Q: The target is a DUF5615 family PIN-like protein from Pseudomonadota: MKFFFDNNLPPALAKALHALSEPTGHSASHLRDMFPAAIPDAEWIDALASESGWSIVTHDKLNKGLEREALRRAGLIVFFLDRGWSNHSFWDKAHNLVRWCPRIIDQSGGMRGGAAFKVPYNFSGKGQFEQVIL

The starting binder is a nanobody, numbered sequentially along its chain: EVQLVESGGGQVETGGSLRLSCQASGSILDLDEVAWFRQRPGKEREFVATIQIESGTLTYGSSVKGRFTISRDNAKSTVYLQMNSLKPEDTAVYYCYAREGKVESWGQGTQVTVSS

Backbone model:
């Protein structure tokens, strides 16, 4: 599985998650590794949709406007980090995202397209996602 | 801040080709990325193609993939956009963009007009 992190997350975190994921056949890429920093969000969504196997991990707010329509049209799997993530330090976010990674990977592995999930900041139980409508 | 000068624009018929050049004032090896954007009449500026300088990774906008090719010549400090199979909807002002760290630079643009 290929995971894409947008500008809402630091490139260093995507690089760390790539290193953790690669031994099991998964990869992580950051927007700045593939696209110019000035790219509008709908355009990188469309570019990813032209290739198979991408799942998107983004901090909330892409679920509206032209970006929502681009996500719906793309038919990709999307994980929205909910608002609870914005109130934490880099290292706290890194800790929690590493905890969530196995569940995000598992959720993507059985799917053929078009789904969106809200990822809460705190991992509890077996790591339940809320599925959301695009 | 790097200065960027585009050239190679002009008028061409549908199905034709053009090659745009973007010459940078310093070495492109010092840049993080160089990209092409375009602005069609009455539209917002849109992404066309990018090259990540260190990795050499190339990425294209969905509307141009398979028709356009970005490349570079380090010795000439120049990035190119080869545009093949041109269509009327490719008519736009094409802008060169570069980034070094947090500093972004834009060229003045070059007009491409594709006639039917």
């Amino acid at each position: 599985m290929k995971f894409f992190f947008d500008n809402n997350l630091p490139p260093a975190l995507a690089k760390a998650l790539h290193a953790l994921s690669e031994p099991t056949g998964h990869s992580a890429s950051h927007l700045r590794d593939m696209f110019p920093a000035a790219i509008p969000d709908a355009e990188w969504i469309d570019a990813l949709a032209s290739e198979s196997g991408w799942s998107i991990v983004t901090h909330d707010k892409l679920n509206k406007g032209l970006e929502r329509e681009a996500l719906r049209r793309a038919g990709l799997i999307v994980f929205f980090l909910d608002r609870g993530w914005s109130n934490h330090s880099f290292w706290d976010k890194a800790h929690n995202l590493v905890r969530w990674c196995p569940r995000i990977i598992d959720q993507s592995g059985g799917m053929r397209g078009g789904a969106a999930f809200k990822v809460p900041y705190n991992f509890s139980g077996k790591g339940q996602f809320e599925q959301v409508i695009l | 801040e790097v200065q960027l000068v585009e050239s190679g624009g002009g008028q061409v018929e549908t199905g034709g080709s053009l090659r745009l050049s973007c010459q940078a004032s310093g070495s492109i090896l010092d840049l993080d990325e160089v990209a092409w954007f375009r602005q069609r009449p009455g539209k917002e500026r849109e992404f066309v193609a990018t090259i990540q300088i260190e990795s050499g990774t190339l990425t294209y906008g969905s509307s141009v993939k398979g028709r356009f090719t970005i490349s570079r010549d380090n010795a000439k400090s120049t990035v190119y956009l080869q545009m093949n199979s041109l269509k009327p909807e490719d008519t736009a002002v094409y802008y060169c963009y570069a980034r070094e760290g947090k500093v972004e630079s834009w060229g003045q643009g070059t007009q491409v007009t594709v006639s039917s």

A: All structures and outcomes here are computed rather than measured, with each effect drawn from comparing predicted interfaces.

Q: True or false: the binder's Y97K variant is predicted to bind less tightly than the starting design.

A: True, it is predicted to bind less tightly. The binder's Y97, in CDR3, rests against target P36 and A38, whereas the lysine variant cannot be placed reliably. A flexible, charged side chain probably suits this small nonpolar patch less well than a ring does. The starting design remains the template, meaning the best design so far, on which each variant is built.

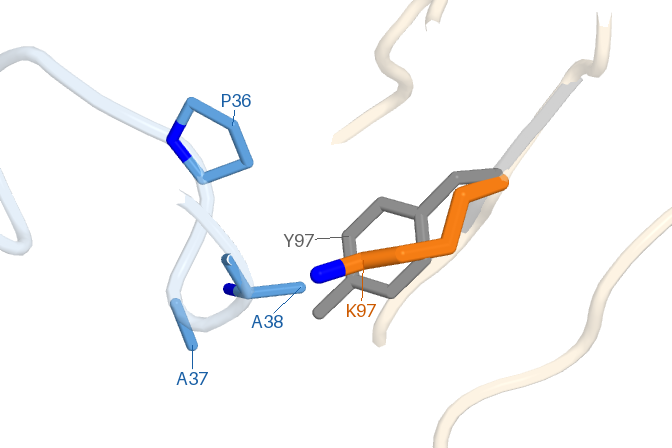
Y97K overlaid on the earlier pose near target P36, A37 and A38, with the old side chain gray, the new one orange and target residues blue. Dashes in these pictures mark polar contacts in a single prediction; the text follows the consensus of the predictions, so the two can differ.

Q: Does E33Q, in CDR1, make this a weaker binder?

A: Not weaker; it is predicted to be stronger. The binder's E33 touches target P36 and hydrogen-bonds to the backbone of target A37. Q33 keeps both contacts and adds a hydrogen bond to the backbone of target F35, while binder K65 gains one to target S50. An amide can donate hydrogen bonds as well as accept them, which may suit exposed backbone better than a carboxylate. E33Q joins the template.

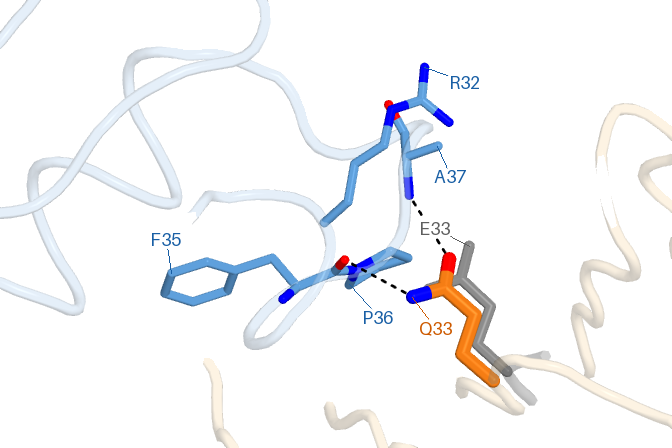
E33Q beside target R32, F35, P36 and A37.

Q: If A35M and Y97L were the only differences from the template, would binding remain the same?

A: No, predicted binding would fall sharply. Binder A35, in CDR1, and Y97 both sit against target P36, and the variant has no dependable pose. Methionine may crowd the proline, or leucine may cover it less well than the ring, but their effects cannot be separated. Neither is kept.

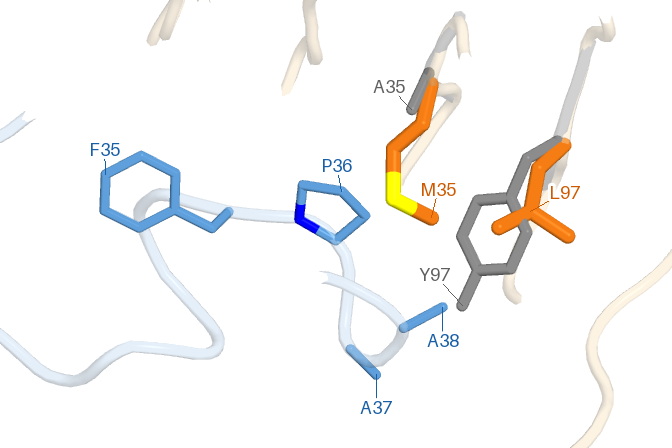
A35M and Y97L overlaid on the earlier pose near target F35, P36, A37 and A38.

Q: After Y97W, does the binder attach better than before?

A: No, it is modelled to attach less well. Tryptophan still meets target P36, and binder Q52 gains a hydrogen bond to the backbone of target R32. However, binder Q33 and K65 lose their hydrogen bonds to target A37 and S50, respectively, and binder T50 parts from target F35. The larger ring may shift the surrounding interface. Y97 stays.

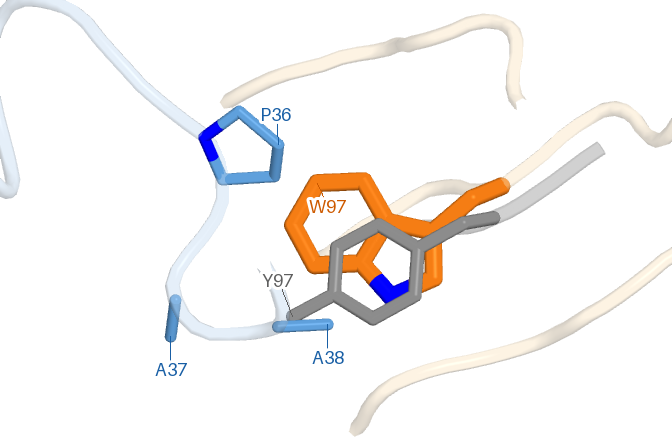
Y97W beside target P36, A37 and A38.

Q: True or false: the variant with Q33E and Q52M binds less tightly than the template.

A: True, according to the prediction. In CDR2, binder Q52 touches target D33, and methionine extends that contact to M34 and F35. But the hydrogen bonds to target F35 and S50 that arrived with E33Q disappear. The added packing apparently does not make up for reversing that substitution, and the template is unchanged.

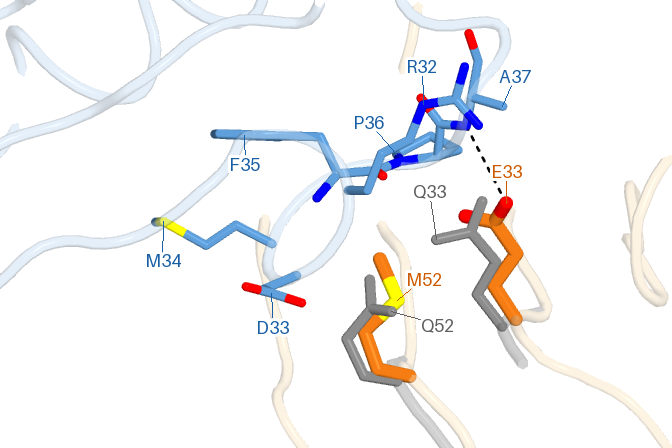
Q33E and Q52M beside the target stretch from R32 to A37.

Q: Does pairing Q33E with K102D make the binder weaker?

A: Yes, it is predicted to be far weaker. Binder Q33 bonds to the target backbone at F35 and A37, while K102, in CDR3, has no lasting contact. The variant's placement is too uncertain to read new contacts from. Losing the amide plausibly contributes, but this pair cannot show what K102D does alone. The variant is dropped.

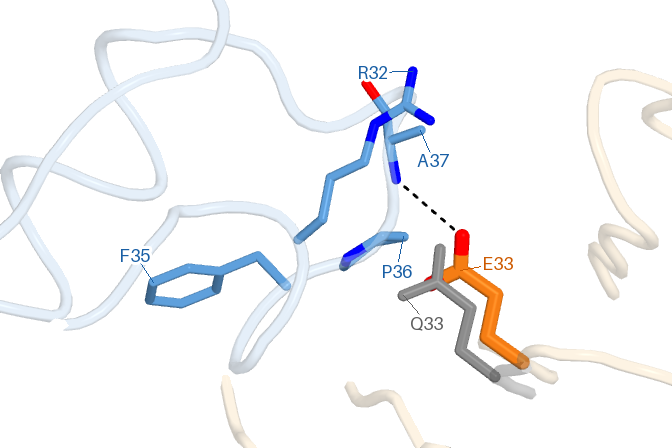
Q33E beside target R32, F35, P36 and A37.

Q: If K102D and E104V were the only differences, would binding remain the same?

A: No, it would be expected to increase. Where binder K102 had no regular partner, D102 forms a salt bridge with target R32. Binder E104, also in CDR3, only grazed target A37 and A38, and V104 makes no consistent contact. Binder Y97 gains a hydrogen bond to the backbone of target A37 as Q33 loses its own, and binder T50 leaves target F35.

The new charge pair is an appealing explanation, though removing the glutamate may also matter. Both substitutions enter the template, so K102D fares very differently depending on its company.

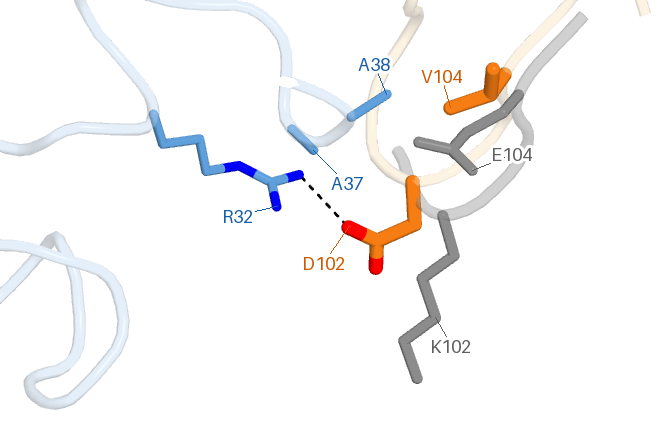
K102D and E104V with target R32, A37 and A38.

Q: With Q33W and Q52K, does the binder attach better?

A: No, its modelled attachment is much poorer, with no trustworthy pose. In the template, binder Q33 bonds to the backbone of target R32 and F35, and binder Q52 lies against target D33. Lysine might seem a good match for that aspartate, but any benefit could be masked by trading a bonding amide for bulky tryptophan. Neither can be blamed alone, and both glutamines stay.

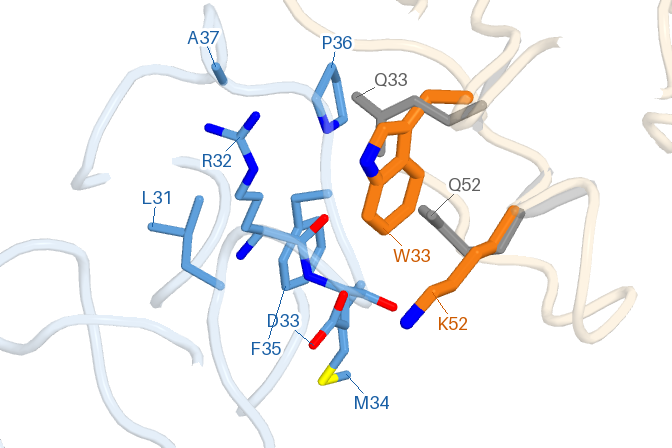
Q33W and Q52K overlaid on the earlier pose along target L31 to A37.

Q: True or false: the variant with Y97R and G101N binds less tightly.

A: True, and by a wide predicted margin. Binder Y97 covers target P36 and bonds to the backbone of A37, while the backbone of binder G101, in CDR3, bonds to target R32. The variant finds no convincing position. The resemblance to Y97K suggests that a positive charge is a poor replacement for the ring, although this pair alone cannot establish that. Both are set aside.

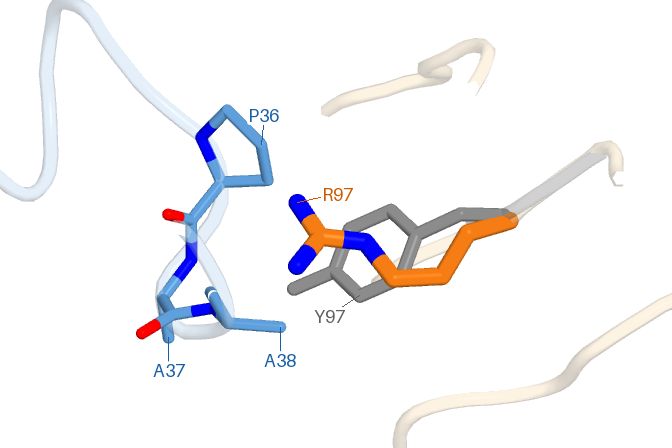
Y97R overlaid on the earlier pose near target P36, A37 and A38.

Q: Does G101E make the binder weaker?

A: Not weaker, just about equivalent in the prediction. Like glycine, E101 hydrogen-bonds to target R32 through its backbone, and its acidic side chain adds no salt bridge. The template keeps G101.

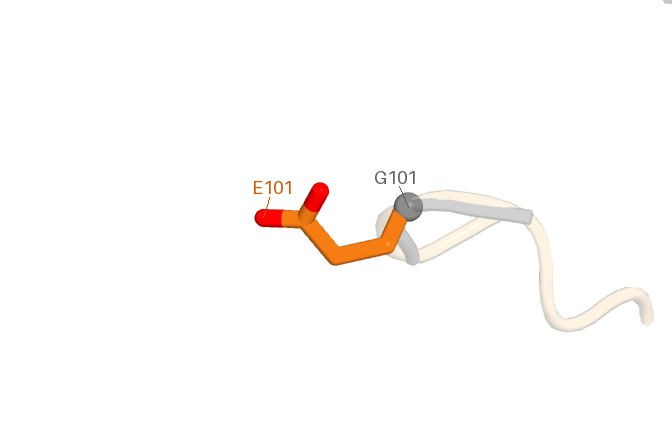
G101E, with no target residue near enough to be drawn.

Q: If V103T were the only difference, would binding remain the same?

A: Yes, predicted binding would stay about the same. Neither valine nor threonine at this CDR3 position keeps in touch with the target, so the new hydroxyl presumably has nothing to engage there. V103 stays.

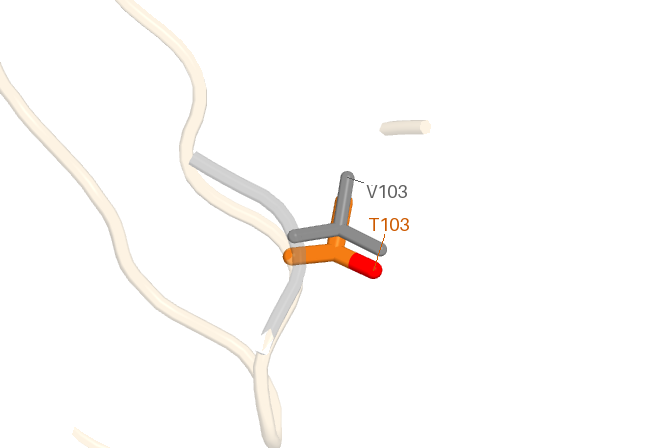
V103T, with no target residue close enough to show.

Q: After G101N alone, does the binder attach better?

A: No, it is expected to attach about as before. The backbone hydrogen bond to target R32 survives. This points to Y97R as the likely source of the large loss when the two were combined. G101N is not carried forward.

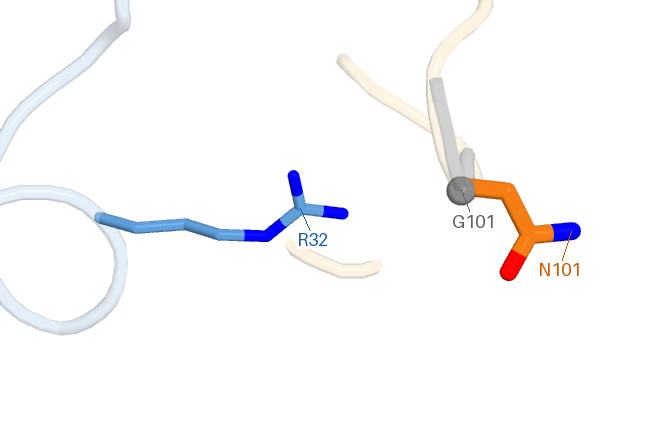
G101N beside target R32.

Q: True or false: the G101A variant binds less tightly than the template.

A: False; computed binding is roughly equal. Alanine preserves the same bond to target R32, as glutamate and asparagine do. A contact made by the main chain can survive many side chains, which probably explains this tolerance. Glycine is retained.

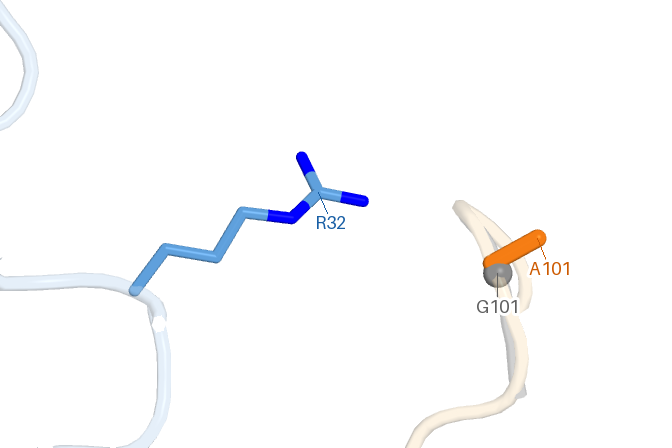
G101A beside target R32.

Q: Do Q52M and D102S together make a weaker binder?

A: Yes, a weaker one in the prediction. M52 touches target D33 just as glutamine does, but S102 gives up the salt bridge to target R32. Binder Q33 trades its bonds to the backbone of target R32 and F35 for contact with P36, and binder Y97 loses its bond to target A37. The missing charge pair may loosen this network, though Q52M could contribute too. Neither is adopted.

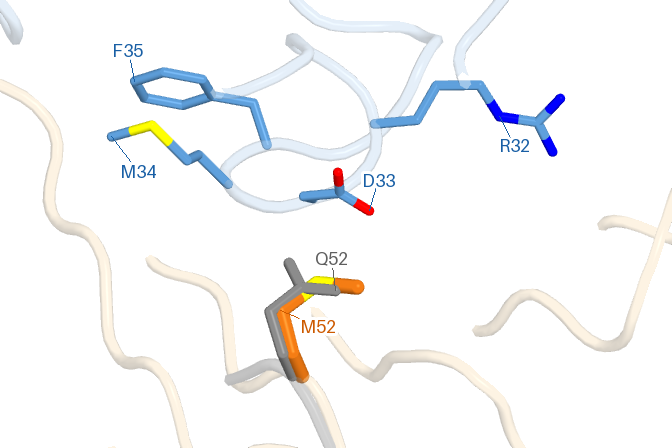
Q52M beside target R32, D33, M34 and F35.

Q: If T59L were the only difference, would binding remain the same?

A: No, it is predicted to increase. Binder T59, in CDR2, hydrogen-bonds to the backbone of target M34 and touches F35. Leucine cannot make that side-chain bond, but it nestles against target M34, F35 and E51. Binder Q52 now bonds to the backbone of target M34, and binder K65 to that of target S50. The likely benefit is broader nonpolar contact while a neighbor takes over the lost hydrogen bond. T59L joins the template.

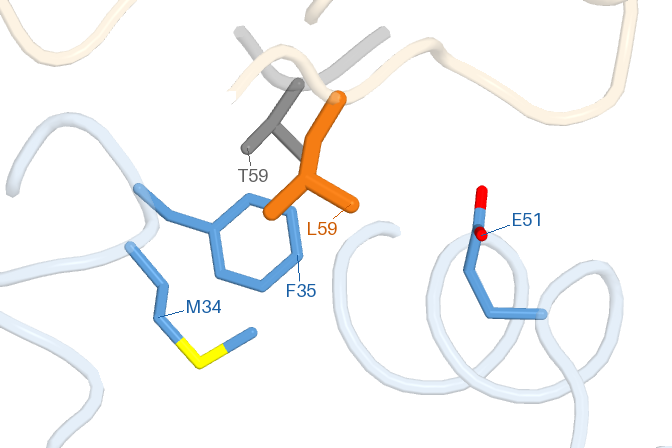
T59L beside target M34, F35 and E51.

Q: After T57L, does the binder attach better?

A: No, it is modelled to attach about as before. Binder T57, in CDR2, has no stable contact, and leucine reaches target M34. Meanwhile, binder Q33 loses its bond to the backbone of target F35, so gain and loss may cancel. T57 stays.

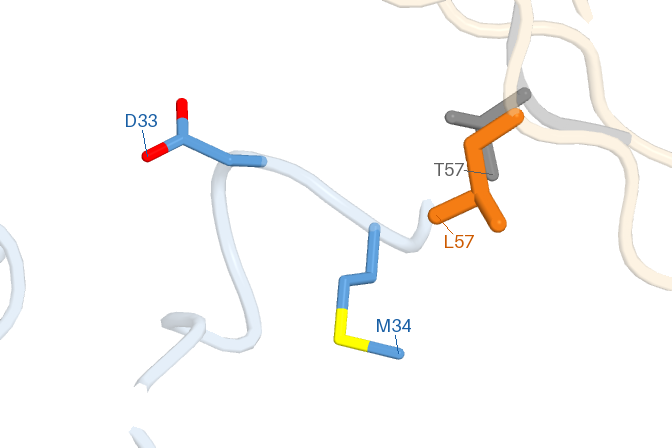
T57L beside target D33 and M34.

Q: Which design is best overall?

A: The one carrying E33Q, T59L, K102D and E104V. It is predicted to bind far better than the starting design, with moderate confidence in the modelled interface.

Its sequence is: EVQLVESGGGQVETGGSLRLSCQASGSILDLDQVAWFRQRPGKEREFVATIQIESGTLLYGSSVKGRFTISRDNAKSTVYLQMNSLKPEDTAVYYCYAREGDVVSWGQGTQVTVSS

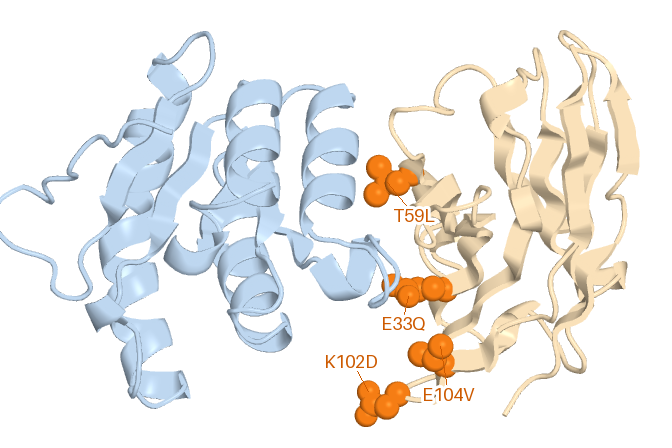
The whole final complex, with the target pale blue, the binder pale orange and the side chains that differ from the start as orange spheres.

Q: What does this target want from a binder?

A: The predictions favor a nonpolar, largely aromatic surface around the target loop from F35 to I39, especially P36. Binder F37, F47, Y97 and W106 supply the rings, with the smaller A35 and T50 alongside. Tyrosine does best among the residues tried at binder position 97, and leucine at 59 suits target M34 and F35.

Around that core, they favor polar partners for the target's backbone, notably glutamine at binder position 33, supported by Q52 and R99. Binder D102 pairs with target R32, and binder K65 with target E51, though neither salt bridge is tested in isolation.

They argue against lysine, tryptophan and probably arginine at binder position 97, and against glutamate at 33. A35M, Y97L, Q33W, D102S and replacements of Q52 are suspect, but appear only in pairs. The substitutions tried at binder positions 57, 101 and 103 make little difference. Overall, the predictions favor extra packing where the nearby hydrogen bonds to the target's backbone are preserved or replaced.